The target is a bacterial addiction module toxin of the HicA family.

Target sequence: MSGVIPSLSPKEVTSALERLGFTCHRQKGSHKIYVKDDHQVTVPFHAKDLKKGTLHQIIKGTGVSVEEFLKNL

Starting nanobody, numbered sequentially along the chain: EVQLVESGGGLVQPGGSLRLSCAASGFTFDDYFMSWVRQAPGKGLEWVAVILHHGRPADYVDSVKGRFTISRDNAKKSLYLQMNSLRAEDTAVYYCARLVLVDSETLELGPDVRGQGTLVTVSS

The predicted pose of the binder on its target:
């Protein structure tokens, strides 16, 4: 059978970022900007579930592996 | 040895309810997304529901939304599926599955372990 791609909300993603040690630095319109050390990620907070491309870009921006990010959900 | 053991299947009338359970052993349950998949007679496997590490449901197949609820109890190493308002088309063998990342570029998860299944028959 084909694999499954999880649907994640912006709240689920920002909660995972906080568990990884990111903090909300500022909000620019409908986007929240999270920072930790030299890493910065932007989360579109008005969307229902994040599109998979957007989620992937957020995870890459954290500097941790996809596996480590998912453990923090 | 990694094991997943499903239980709770049976014969039920349309509109009825069942609660499926899955007992996990041999691995750190809390480290994995879990899912229920099902196989109707003569059909392929179908994703039913996916649940995150900490117990937040991540997805349901459209045909069960509002009727089925996936949950887990990490202290008991158990996965559950509450099935309400059952229909004949829900008749299937239901499997508990452990999910692993199979493609980090697409964020695709796939089953690497599943149980023997538990049969749910919905019939008048």
């Amino acid at each position: 059978m084909s694999g499954v791609i999880p649907s994640l909300s912006p709240k689920e993603v920002t909660s995972a970022l906080e568990r990884l040690g990111f903090t909300c630095h500022r909000q620019k319109g409908s986007h929240k900007i999270y920072v930790k050390d030299d890493h910065q990620v932007t989360v579109p907070f008005h969307a229902k579930d994040l599109k998979k491309g957007t989620l992937h870009q957020i995870i890459k921006g954290t500097g941790v592996s996809v596996e480590e990010f998912l453990k923090n959900l | 040895e990694v094991q997943l053991v499903e239980s709770g299947g049976g014969l039920v009338q349309p509109g009825g309810s069942l609660r499926l359970s899955c007992a996990a052993s041999g691995f750190t349950f809390d480290d994995y997304f879990m899912s229920w998949v099902r196989q109707a007679p003569g059909k392929g496997l179908e994703w039913v529901a996916v649940i995150l590490h900490h117990g937040r449901p991540a997805d349901y197949v459209d045909s069960v939304k509002g009727r089925f609820t996936i949950s887990r109890d990490n202290a008991k190493k158990s996965l559950y599926l509450q099935m309400n308002s059952l229909r004949a088309e829900d008749t299937a063998v239901y499997y508990c599955a452990r999910l692993v990342l199979v493609d980090s570029e697409t964020l695709e998860l796939g089953p690497d372990v599943r149980g023997q299944g538990t049969l749910v028959t919905v019939s008048s």

All structures and binding outcomes here are computed predictions, not measurements.

## Step 1: P111F

P111, in the binder's CDR3, only grazes target M1. Applied to the starting design, our first parent, P111F is predicted to be binding-neutral. The new ring rests on M1 and binder L109 picks up target V4, but binder V37 loses M1. These changes may simply cancel, and the parent stays.

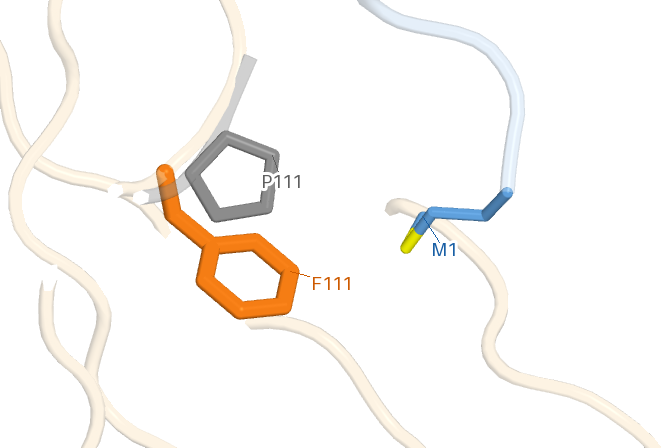
P111F beside target M1, with the old side chain gray, the new one orange and target residues blue. In every panel, a dashed line is a polar contact in that particular model; the discussion ignores those that don't recur across predictions.

## Step 2: H53W

In CDR2, H53 hydrogen-bonds to the backbone of target L70 and leans on target K71. Given H53W, predicted binding drops. The mutant has no reliable pose to inspect, but my guess is that the indole is too bulky for this spot. H53 stays.

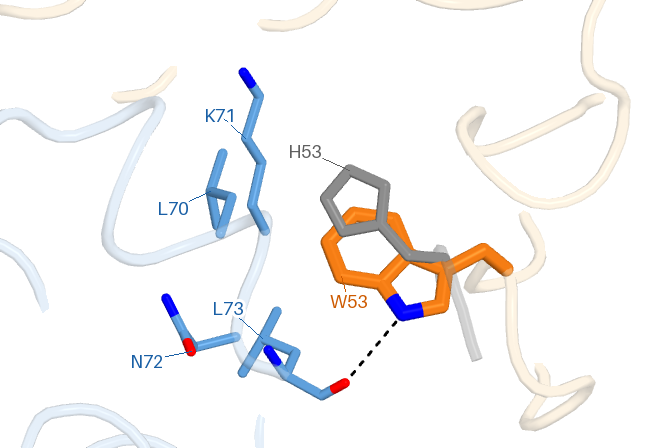
H53W with target L70, K71, N72 and L73.

## Step 3: H54N

Next door, binder H54 sits against the target's last residue, L73, and hydrogen-bonds to its backbone. H54N gets flagged as a possible no-op for predicted affinity. Asparagine hardly reaches L73, which suggests that the histidine's contacts there are dispensable. The parent is unchanged.

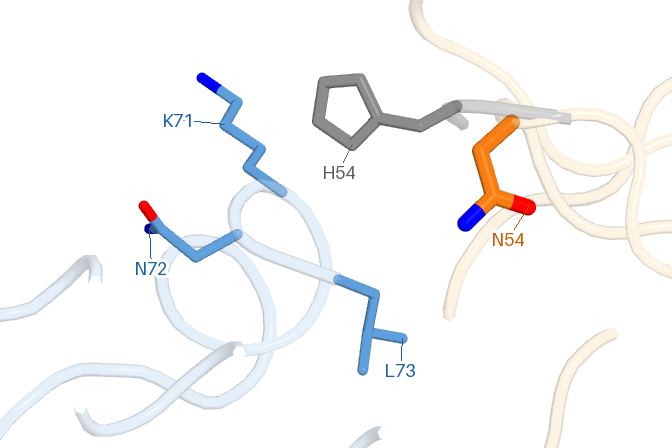
H54N near target K71, N72 and L73.

## Step 4: S104F

S104 in CDR3 touches target V66 and makes a backbone hydrogen bond to target H56. My read on the S104F prediction: probably a loss in affinity. No dependable binding mode emerges. A phenyl ring may not fit where this loop runs close to the target, and the serine is retained.

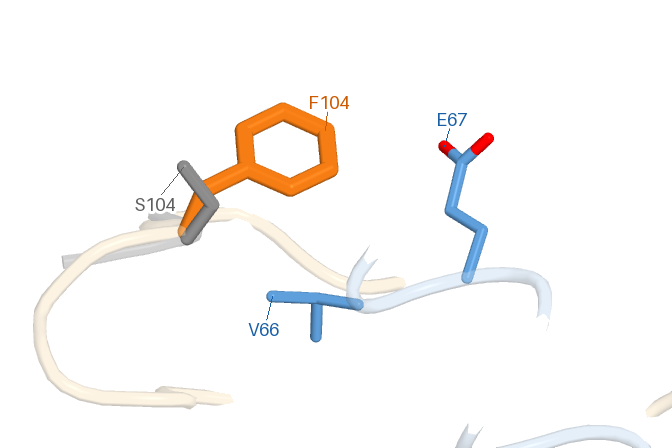
S104F alongside target V66 and E67.

## Step 5: D59A

Binder D59, in CDR2, makes only glancing contact with target I5. In the parent, D59A is computed to be neutral for binding. Alanine just brushes target V4, so the position looks peripheral with either side chain. The mutation is not kept.

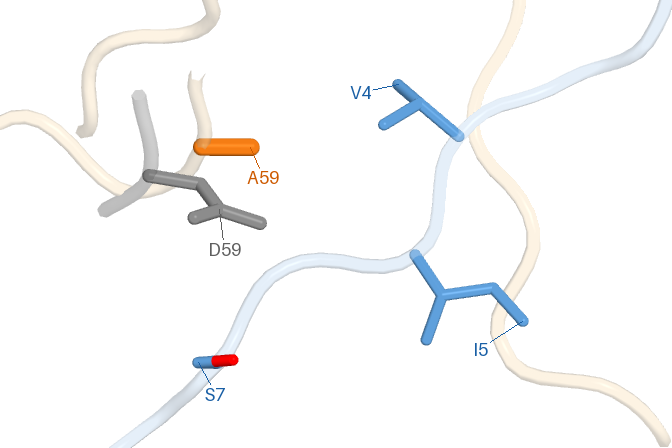
D59A with target V4, I5 and S7.

## Step 6: H54Y

This mutation puts a larger aromatic ring in place of binder H54, which contacts target L73 and bonds to its backbone. With H54Y, modelled binding stays level. Tyrosine spreads over target R19, N72 and L73, and binder L107 reaches target K52, but the hydrogen bond goes. The extra contact apparently brings no net benefit, and H54 remains.

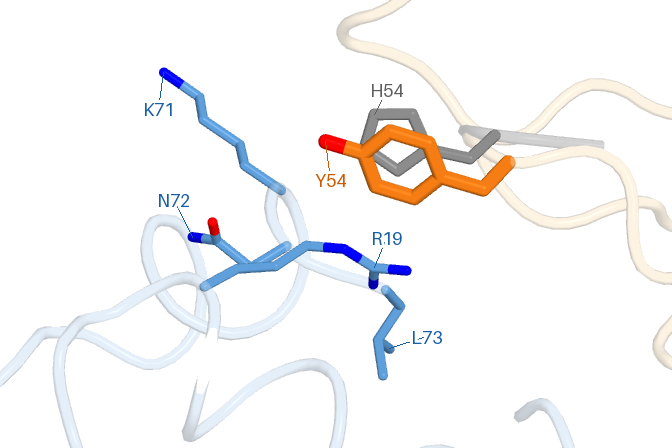
H54Y among target R19, K71, N72 and L73.

## Step 7: L109F

L109 in CDR3 pairs backbone to backbone with target V4 and lays its side chain on target P6. The prediction flags L109F as a possible affinity gain. Phenylalanine keeps both interactions and extends to target L70, although binder H53 loses target K71. In this parent, bridging two nonpolar residues from opposite ends of the target chain plausibly helps. L109F is carried forward.

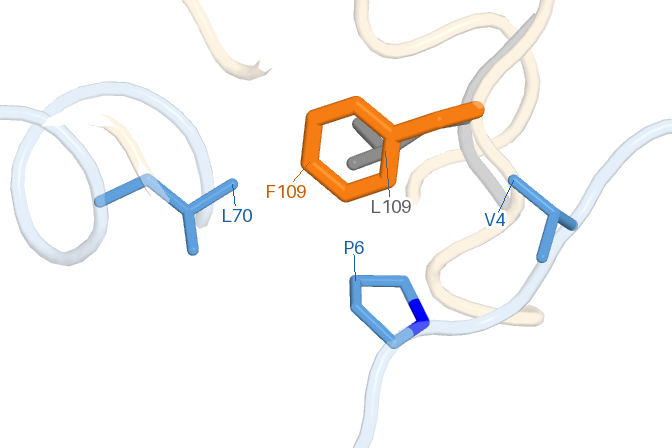
L109F with target V4, P6 and L70.

## Step 8: F109R

Binder F109, lying on target P6 and L70 and backbone-bonded to V4, now becomes arginine. Here's my read on F109R: probably a large loss in affinity, going by the prediction. The complex cannot be placed with confidence. Burying a charge against proline and leucine likely costs hydration that neither can replace. F109 stays.

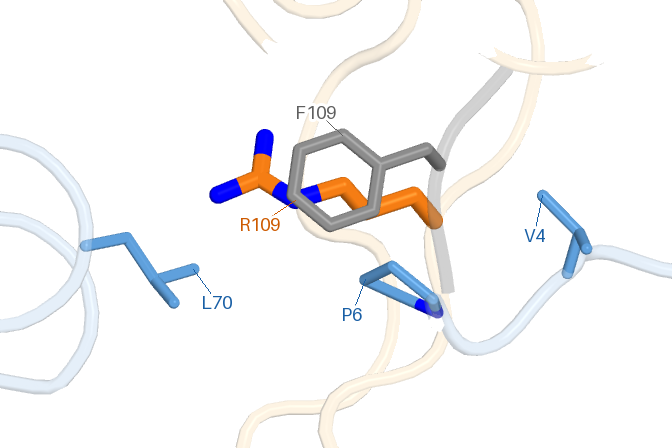
F109R with target V4, P6 and L70.

## Step 9: F109S

Serine is a small, polar replacement for the same binder ring that covers target P6 and L70. Applied to the parent, F109S is predicted to strongly disfavor binding. Again there is no trustworthy pose. Serine could in principle keep the backbone bond to target V4, so I infer that the position also needs nonpolar bulk. The mutation is dropped.

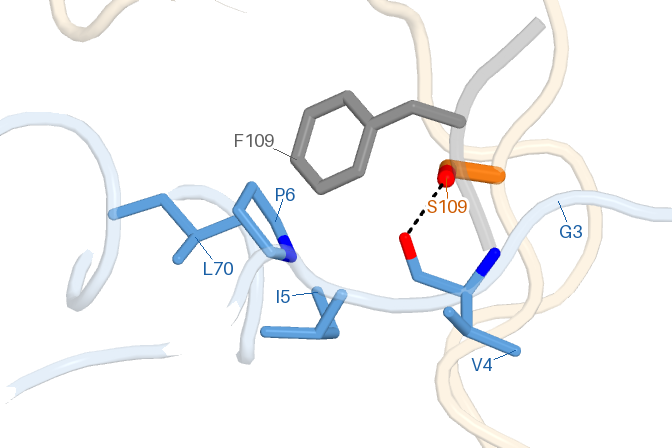
F109S near target G3, V4, I5, P6 and L70.

## Step 10: H54I

In the current parent's model, binder H54 only skims target E12 and L73. Given H54I, expected binding holds steady. Isoleucine touches the same pair just as lightly, so its branched, greasy side chain probably finds little to bury. The parent stands.

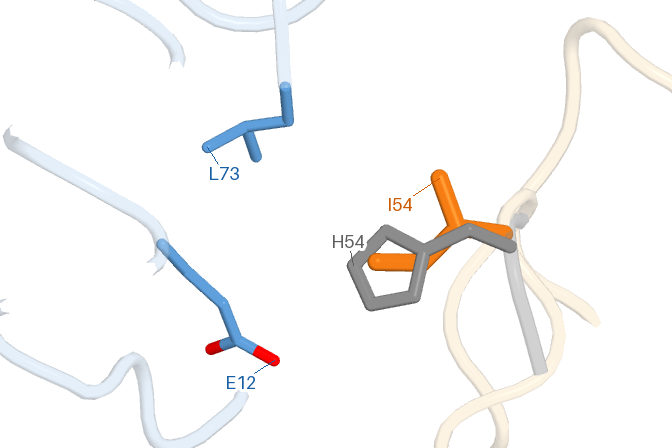
H54I beside target E12 and L73.

## Step 11: R56T

R56 in CDR2 lies against target E12, forms a salt bridge with it and hydrogen-bonds to the backbone of target S7. The flag on R56T is a possible gain in predicted affinity.

Threonine keeps only the packing against E12. Nearby, binder L52 gains target E12 and L73, and binder H53 leaves L73 to hydrogen-bond with the backbone of target L70. Binder L101 loses target V66. A shorter side chain may let CDR2 settle better, and an exposed salt bridge is often worth little because water competes for both charges. R56T joins L109F in the parent.

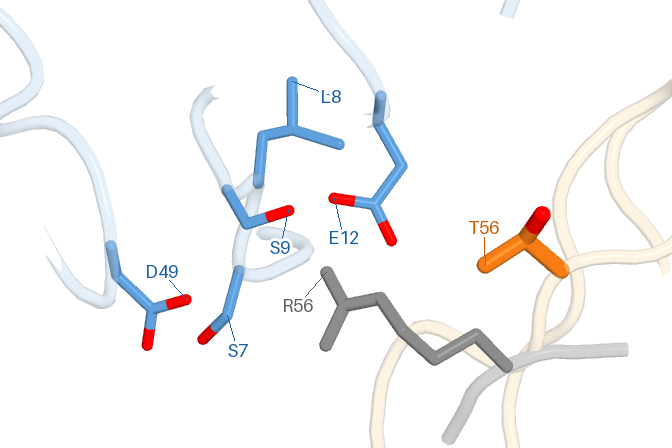
R56T with target S7, L8, S9, E12 and D49.

## Step 12: H54R

Binder H54 now nestles against target R19, N72 and L73. I read the H54R prediction as a probable loss in affinity. Arginine contacts R19 and L73 and bonds to the L73 backbone, but it brings its positive charge close to that of R19. Packing also shifts around binder F33, V50 and L52, with F33 giving up target P6 and L73 for I5. Repulsion is the likely culprit, since uncharged replacements are tolerated in earlier parents. H54 stays.

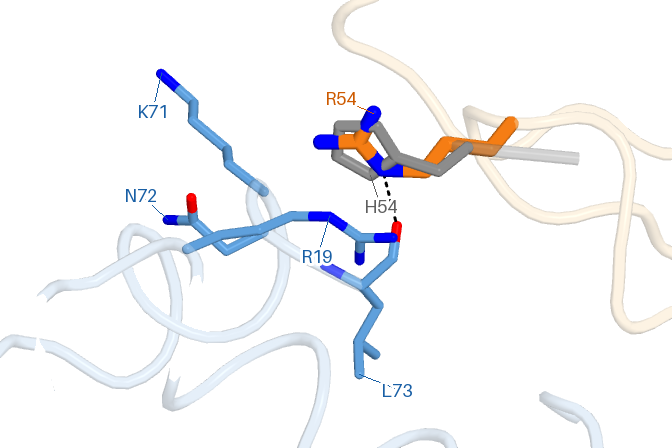
H54R among target R19, K71, N72 and L73.

## Step 13: L101V

L101 in CDR3 rests on E67 and L70 in the target's last helix. Made in the parent, L101V disfavors binding in the calculation. Valine retains only a faint touch on L70. It is still hydrophobic but has less reach, so it probably falls short of the helix. Leucine is retained.

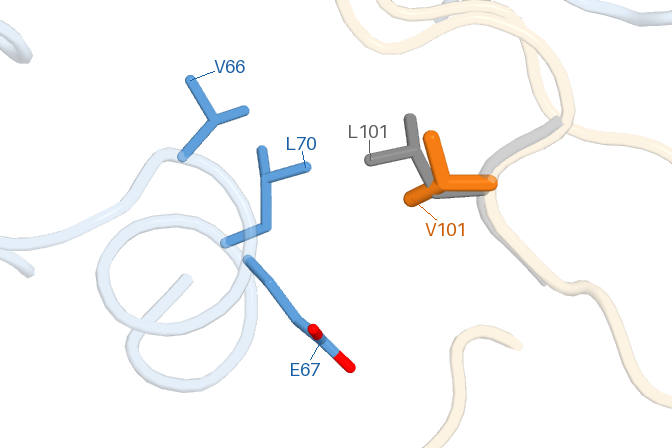
L101V next to target V66, E67 and L70.

## Step 14: F33W

F33 in CDR1 sits against target P6 and L73. With F33W, predicted binding falls. Tryptophan keeps both contacts and adds a hydrogen bond to the backbone of target L70, while binder H54 gains a backbone-to-backbone bond with L73. The contacts don't explain this loss. The parent keeps F33.

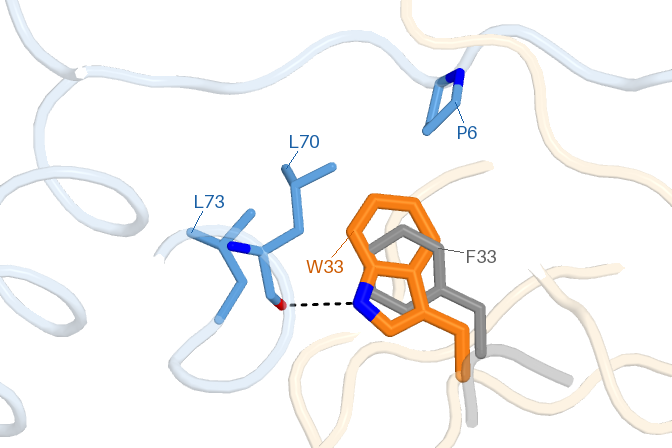
F33W with target P6, L70 and L73.

## Step 15: E108D

E108 in CDR3 runs along target G3 and I5 and hydrogen-bonds to the G3 backbone. E108D comes back flagged as a possible loss in computed affinity. Aspartate still touches I5 but loses both interactions with G3. The charge is identical, so the missing methylene likely leaves the carboxylate out of range. E108 remains.

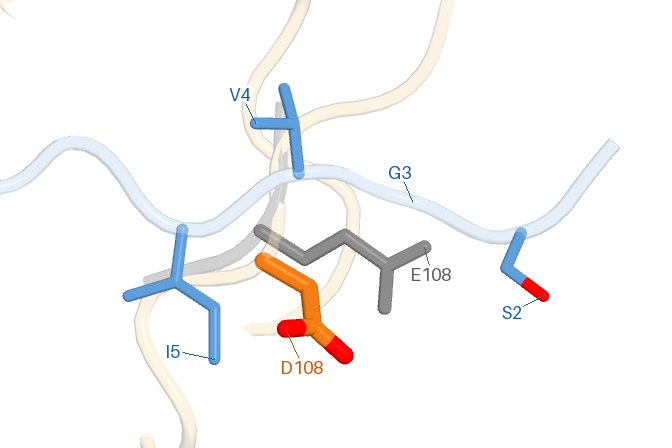
E108D along target S2, G3, V4 and I5.

## Step 16: H53P

Proline replaces binder H53, which in this parent bonds to the backbone of target L70 and touches K71. My read on H53P: probably a large gain in affinity, as modelled.

The hydrogen bond disappears, and proline tucks against target K71 and L73. Binder D31 now contacts K71 and forms a salt bridge with it, while binder F33 reaches target L70. A compact, rigid residue may steady CDR2 and let CDR1 come closer, which would also fit the setback with bulky tryptophan. H53P goes into the parent.

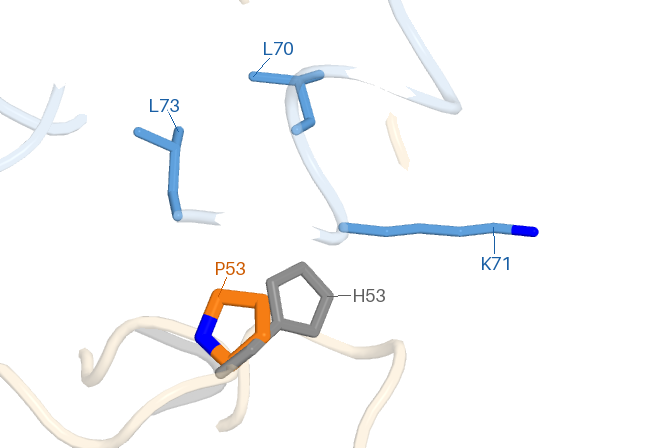
H53P with target L70, K71 and L73.

## Step 17: F109L

This mutation restores the original leucine at binder F109, which still spans target P6 and L70 and pairs with the V4 backbone. Applied to the present parent, F109L is predicted to be binding-neutral. Leucine keeps P6 and the backbone bond but loses L70, while binder L101 gains target V66 and E67. Phenylalanine's earlier advantage seems to depend on context, perhaps because binder F33 now covers L70 too. The parent keeps F109.

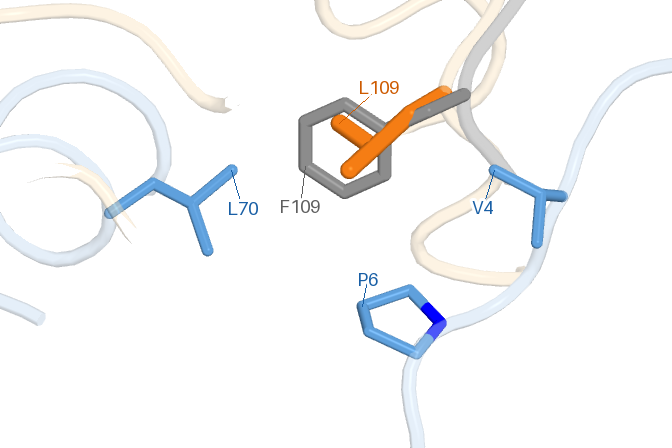
F109L with target V4, P6 and L70.

## Step 18: T56H

Binder T56 has a single partner, target E12. Given T56H, computed binding stays level. Histidine holds that contact and adds a hydrogen bond to E12. As with arginine earlier, a polar link to this glutamate appears to offer no net advantage, and threonine stays.

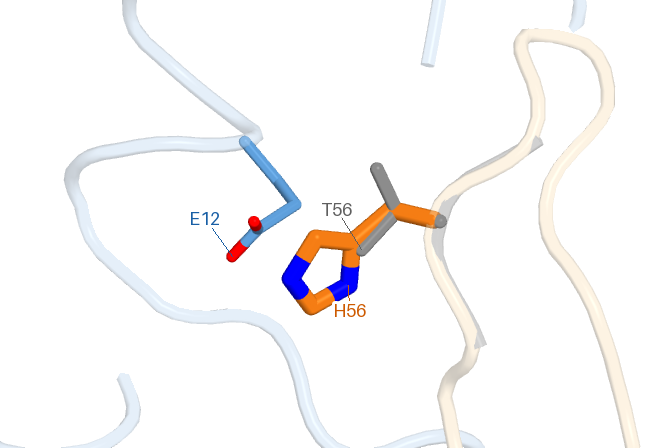
Binder mutation T56H beside target E12.

## The final design and what the target wants

The best design carries H53P, R56T and L109F, and is predicted to bind far better than the start.

Final sequence: EVQLVESGGGLVQPGGSLRLSCAASGFTFDDYFMSWVRQAPGKGLEWVAVILPHGTPADYVDSVKGRFTISRDNAKKSLYLQMNSLRAEDTAVYYCARLVLVDSETLEFGPDVRGQGTLVTVSS

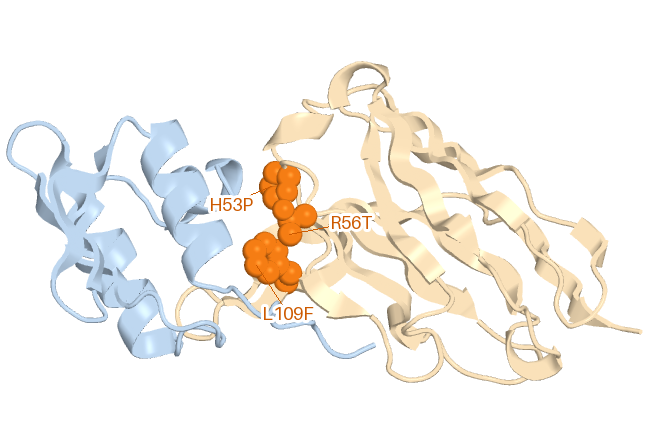
The whole final complex, with the target pale blue, the binder pale orange and the side chains changed by H53P, R56T and L109F as orange spheres.

The predictions favor a binder that covers target P6 and L70 with well-fitted nonpolar side chains. Binder position 109 is especially sensitive: phenylalanine suits it, leucine does about as well in the final background, and arginine or serine is heavily penalized. Beside it, phenylalanine is preferred to tryptophan at 33, and leucine to valine at 101.

Along the target's N-terminus, the models favor glutamate at binder 108, apparently for its reach to G3, with the backbone of 109 paired to target V4. Framework residues V37, L45 and W47 also surround target M1, though none is tested by mutation.

In CDR2, the favored residues are proline at 53, against target K71 and L73, and threonine or histidine over arginine at 56. Binder positions 59 and 111 tolerate the one replacement tried at each, and 54 accepts several uncharged residues.

The predictions argue against large aromatics at binder 53 and 104, a positive charge at 54 near target R19, and shorter side chains at 101 and 108. Overall, they appear to reward shape fit more reliably than added hydrogen bonds.